Substitutions in a minibinder against microsporidian tRNA-specific adenosine deaminase 2

Our target was tRNA-specific adenosine deaminase 2 from Microsporidia, possibly a single domain of it: MHKIFLEEAYKEAIKALQEQEVPVGCVIVQNKQILSRSHNLTNKLHDPLAHAEINGLRELLQQSQITDDLTFYITCEPCIMCLGILNRIKARIYYGCKNIIFGGITILETPSDSHFIEDKRCYEILQKFYSNENEFAPEEKRKKKNNRNNGVPL

We started from this minibinder: LEEVVEEFLDFVEDNYSPFAQVFLTAQLVAALETSKDPEKGVRKLLDIVEDLVDDGVDPDDVPNLHGIRN

All the structures here were computed, so every effect on binding is a prediction and not a measurement.

Candidate 1 was V22→I + I68→V. The binder's V22, in helix 2, touched target P48 and L49, while I68, in its tail, lay against target Y123, L126, Q127 and Y130. The variant showed essentially no change in predicted affinity, so the starting design remained the incumbent. I22 kept the same partners and V68 moved to target I100, suggesting some latitude for branched hydrophobic residues.

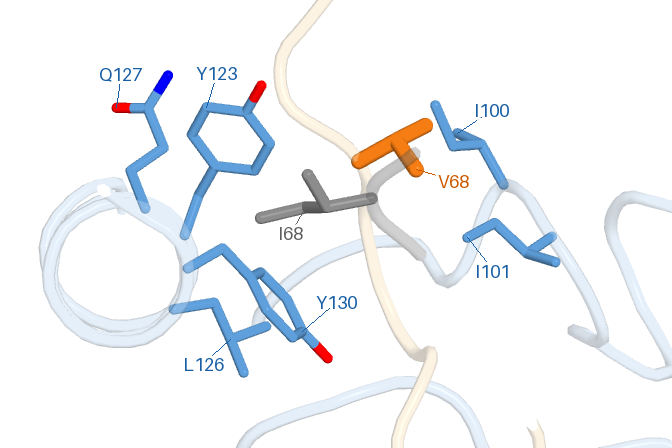
I68→V near target I100, Y123 and Y130, with the old side chain gray, the new one orange and target residues blue. These views use one predicted model apiece and draw its polar contacts as dashes; some don't hold up in repeat predictions, and the text doesn't count them.

Candidate 2 was F23→L + E33→R, both in helix 2. F23 rested against target P48, H51 and F102, and E33 formed a salt bridge with target R88. Against the incumbent, this was predicted to be a poorer binder. L23 turned to target L49 and M81, and R33 put a positive charge beside R88. Either the lost ring or the repulsion could have been responsible.

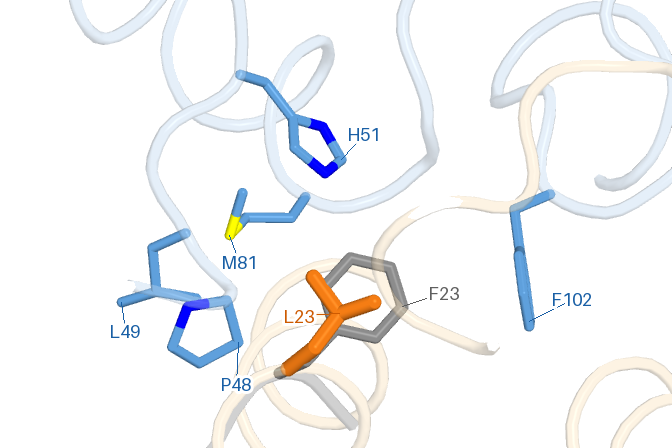
F23→L with target P48, L49, H51, M81 and F102.

Candidate 3 was G67→A + R69→W, in the tail. G67 only grazed target K98 through I101, and R69 leaned on I101. The variant was predicted to bind about as tightly as the incumbent, which we kept. A67 reached target Y123 as binder I68 let go of it, and W69 made only glancing contact, so there was probably little net gain.

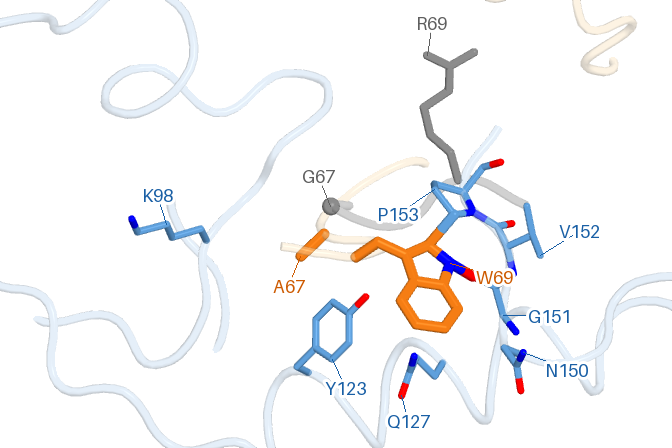
G67→A + R69→W near target K98, Y123 and N150, with the old binder laid onto the new pose.

Candidate 4 was E33→M + L52→H. E33 paired with target R88, and L52, in helix 3, touched target F102. The modelled result was a large loss in affinity. M33 could form no salt bridge, and H52 still met F102 but brought a polar ring to a hydrophobic contact. Both may have hurt.

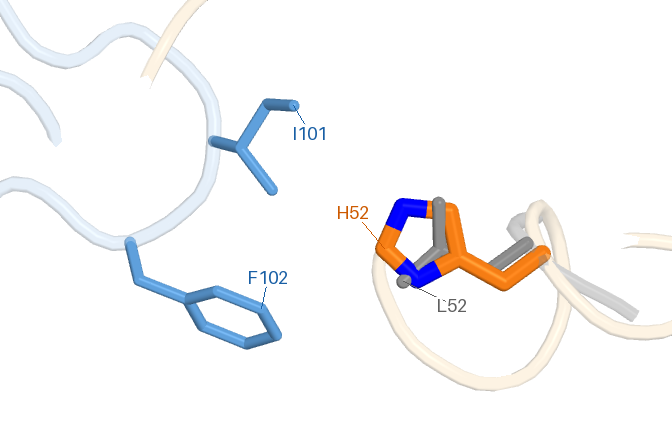
L52→H beside target I101 and F102.

Candidate 5 was L24→R + L65→K. L24, in helix 2, touched target F102, and L65, in the tail, touched target I101. Compared with the incumbent, this was expected to be a far poorer binder. The model could not place the binder reliably, so we had no new contacts to read. Plausibly, positive charges suited this hydrophobic patch badly.

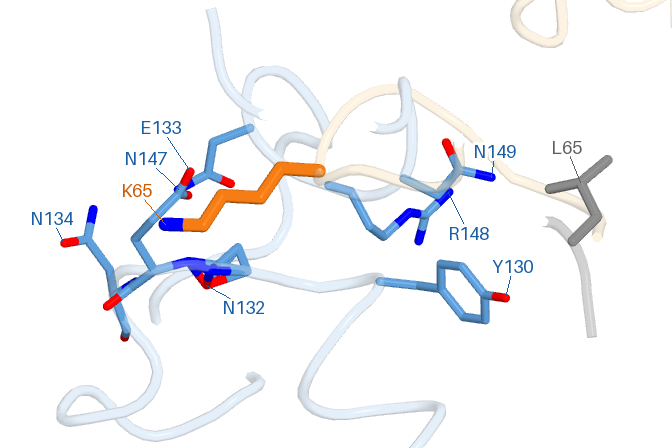
L65→K laid onto the earlier design's pose, near target Y130, E133 and R148.

Candidate 6 was D10→E + H66→Y. D10, in helix 1, had no lasting target contact. H66, in the tail, sat among target V22, V24, H51, C76 and L126, with its backbone hydrogen-bonded to Y130. The variant was predicted to bind more tightly and became the incumbent. E10 stayed off the interface, while Y66 kept the histidine's contacts, reached target N99 and hydrogen-bonded to N40 and H51. The longer, hydroxyl-tipped side chain was the likelier contributor, though it was not tested alone.

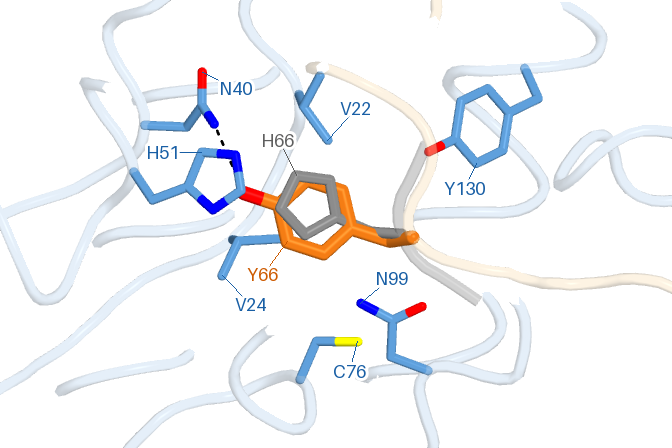
H66→Y among target V22, V24, N40, H51, C76 and N99.

Candidate 7 was P63→D + N64→Y, in the tail. P63 touched target P48, and its backbone bonded to H51. N64 touched target V22 and hydrogen-bonded to T42, N43 and Y130. Predicted affinity fell steeply. The pose shifted: D63 formed a salt bridge with target K141, Y64 moved to R148, and binder F23, V62 and L65 lost hydrophobic contacts. The original pair probably held the tail in register.

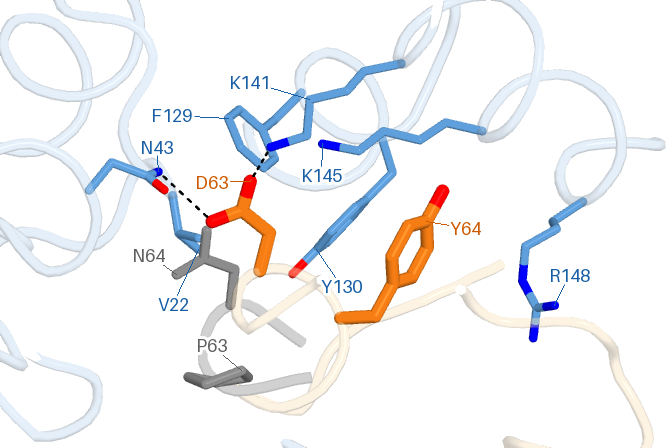
P63→D + N64→Y near target N43, K141 and R148, with the old binder laid onto the new pose.

Candidate 8 was L24→A + L65→Q, replacing the leucines that touched target F102 and I101. The prediction left the binder essentially unchanged, and the incumbent stayed. A24 lost contact, but Q65 lay along both target residues, and binder Q27 also reached F102. Evidently neither leucine was indispensable, which pointed to the charge or length of the replacements as the trouble in candidate 5.

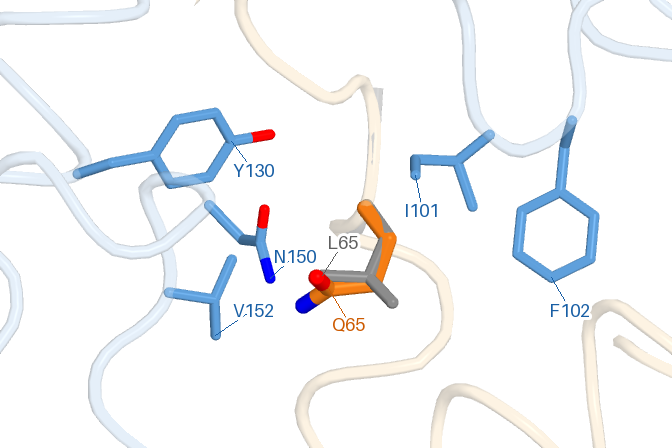
L65→Q with target I101, F102 and Y130.

Candidate 9 was F23→L + G41→N. F23 contacted target P48, H51 and F102, while G41, in helix 3, just brushed target L108. The variant was expected to bind less tightly than the incumbent. L23 again moved to target L49 and M81. N41 met L108, but binder T34 lost its hydrogen bond to target T110. Recurrence made the missing ring a suspect.

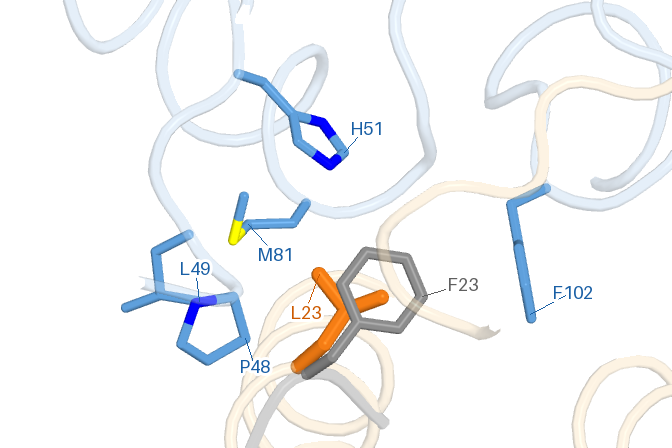
F23→L near target P48, L49, H51, M81 and F102.

Candidate 10 was A20→S + G41→A + I68→V. A20, in helix 2, had no steady partner, G41 skimmed target L108, and I68 by now only grazed Y123, Y130 and their surroundings. The models gave a gain in affinity, and all three substitutions entered the incumbent. S20 stayed free, A41 settled against L108, and V68 engaged target Y123, L126, Q127 and Y130. Alanine also favors helices more than glycine does, but we could not assign the credit.

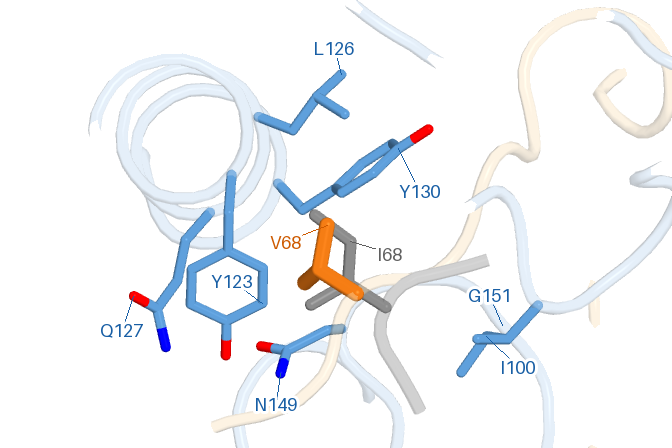
I68→V with target Y123, L126, Q127 and Y130.

Candidate 11 was F23→L + A41→V + L65→I. F23 met target P48, H51 and F102, A41 met L108, and L65 lay loosely near I101 and F102. Against the incumbent, the predicted result was a poorer binder. I65 gained firmer contact, but L23 touched only target M81, V41 loosened from L108, and binder Q27 lost its hydrogen bonds to the backbone of target I80 and M81. Leucine again seemed a poor stand-in for the ring.

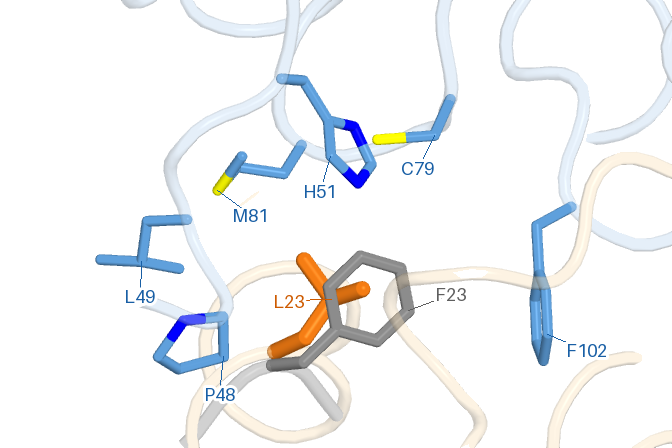
F23→L among target P48, H51, C79, M81 and F102.

Candidate 12 was A30→M + A41→L + V62→W. A30, in helix 2, touched target I80, A41 touched L108, and V62, in the tail, touched F102. The variant was predicted to bind far less tightly than the incumbent. M30 added target M81 and G84, and L41 added I107, but W62 scarcely reached F102. Binder F23 lost target H51, and K44 lost its hydrogen bond to I107. The combined bulk may have pried the surfaces apart.

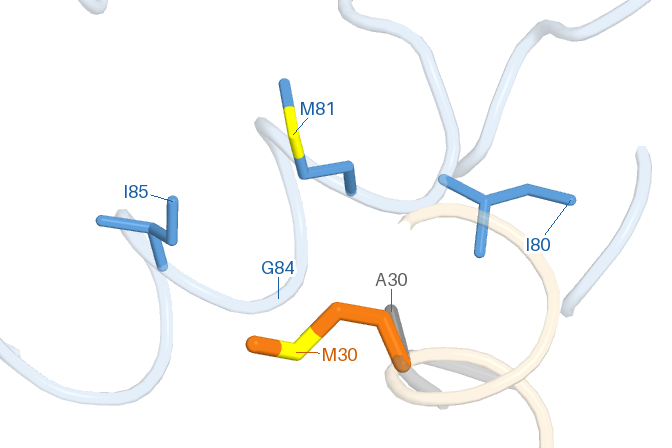
A30→M with target I80, M81, G84 and I85.

Candidate 13 was Y66→H + V68→I, restoring two starting residues. Y66 filled its pocket, bonding to target N40, H51 and the I100 backbone, and V68 lay against Y123, L126, Q127 and Y130. The outcome was a loss in predicted affinity. H66 gave up those bonds and the contact with target N99, while I68 lost Q127. Together with candidate 6, this suggested that the tyrosine mattered.

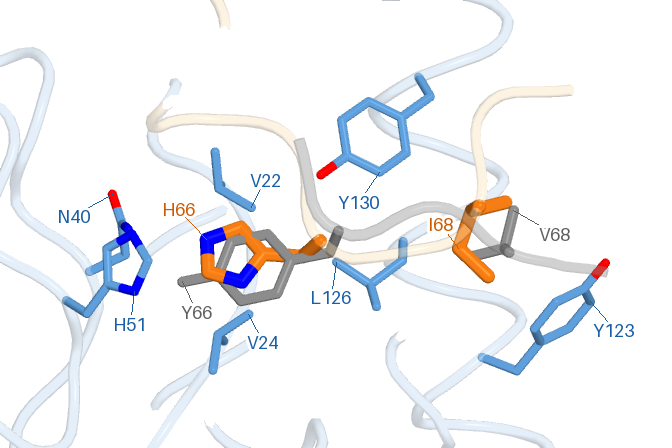
Y66→H + V68→I near target N40, H51, Y123, L126 and Y130.

Candidate 14 was L52→H + P63→K + Y66→F. L52 touched target F102, P63 met P48 and H51, and Y66 hydrogen-bonded to N40 and H51. Beside the incumbent, this was modelled as a far poorer binder. The pose shifted, with K63 forming a salt bridge to target E133 and F66 retaining only target V22 and H51, while H52 stayed on F102. Losing the hydroxyl may have hurt, but histidine at 52 and a charge at 63 had each accompanied a large loss before.

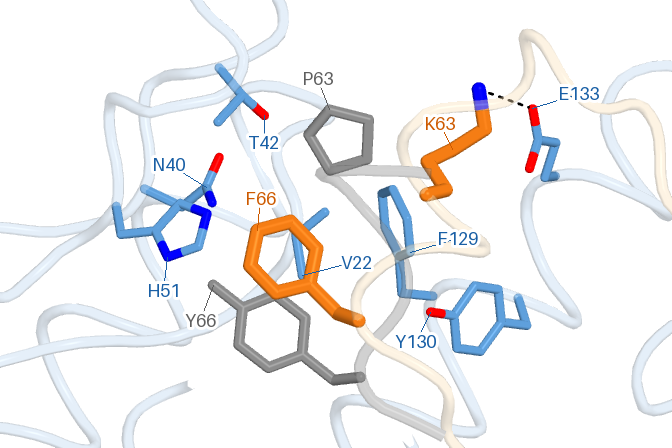
P63→K + Y66→F near target V22, N40, H51, Y130 and E133.

Candidate 15 was A30→L + D55→A. A30 touched target I80, and D55, in helix 3, formed a salt bridge with target R148. The variant was expected to bind about as tightly as the incumbent, which stayed. L30 added target M81 and G84. A55 lost the bridge, but binder D61 took it up, perhaps compensating. Position 30 apparently had room for a larger side chain.

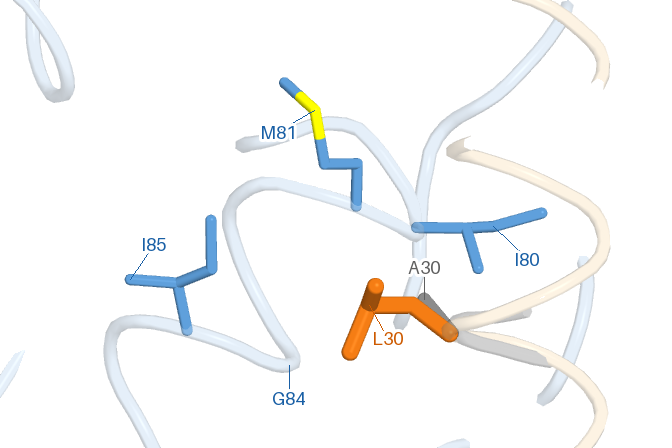
A30→L with target I80, M81, G84 and I85.

Candidate 16 was L1→M + G67→T. L1, at the binder's amino terminus, had no stable target contact, and G67 only brushed target N99 through I101 and G151. Predicted affinity rose, and this became the incumbent. M1 remained unengaged, while T67 nestled against target Y123, L126 and Y130. Binder V68 gave up packing against Y123 and Q127 but gained a backbone hydrogen bond to Q127. Threonine probably seated the tail better, although it was not tested alone.

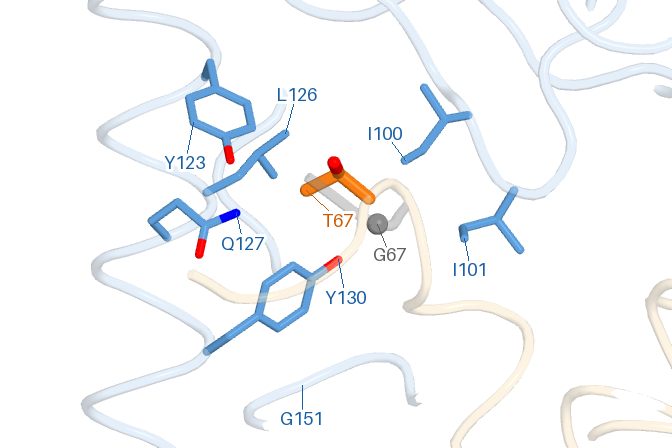
G67→T with target Y123, L126, Q127 and Y130.

Candidate 17 was D55→W + V57→I. D55 now only grazed target L154, and V57, in the loop after helix 3, had no regular partner. The prediction left the binder about as good as the incumbent, so neither substitution was kept. W55 reached target V152 and I57 reached P153. These contacts at the target's possibly mobile carboxyl end seemed to add little.

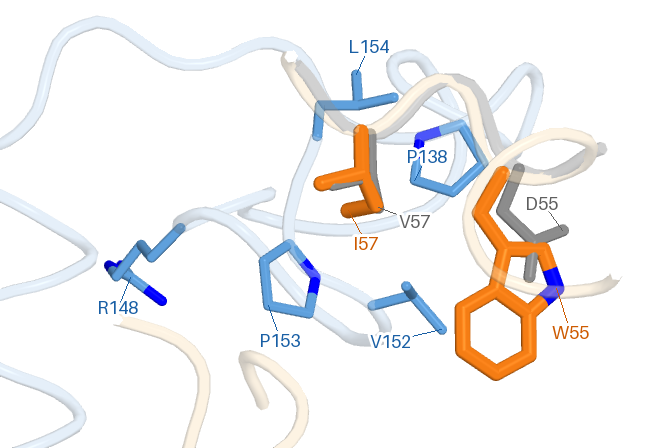
D55→W + V57→I near target R148, V152, P153 and L154.

The best design overall was candidate 16, carrying L1→M + D10→E + A20→S + G41→A + H66→Y + G67→T + I68→V. It had a confidently modelled interface and was predicted to bind far better than the starting design: MEEVVEEFLEFVEDNYSPFSQVFLTAQLVAALETSKDPEKAVRKLLDIVEDLVDDGVDPDDVPNLYTVRN

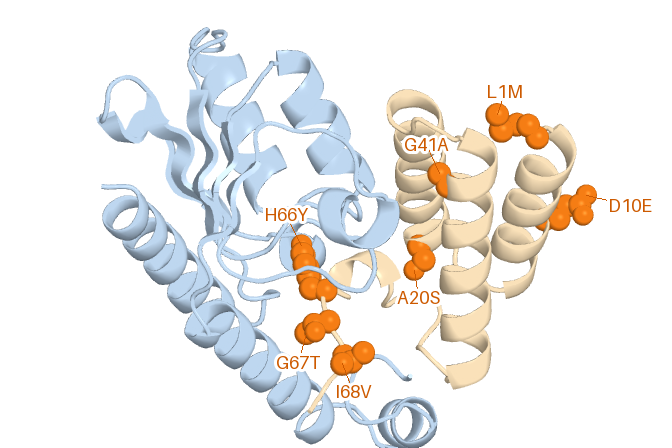
The final complex, with the target pale blue, the binder pale orange and side chains that differ from the start as orange spheres.

So what did this target want? On the helices, the predictions favored an aromatic ring at binder position 23, against target P48, H51 and F102, and hydrophobic residues at 45, 48 and 52 around F102. They favored a small alanine at 41 beside target L108 and an acid at 33 facing R88. Binder F19 and Q27 also held the interface, but were never substituted.

In the tail, the predictions favored a compact V62, then P63 and N64 to set the register, and tyrosine at 66 to combine packing with hydrogen bonds to target N40 and H51. Small branched residues suited 67 and 68, near target Y123, L126, Q127 and Y130.

Since substitutions always came in groups, the warnings were inferences too. The predictions went against leucine at 23, histidine at 52, a charge at 63, positive charges at 24 and 65 together, loss of the acid at 33, and enlarging 30, 41 and 62 at once.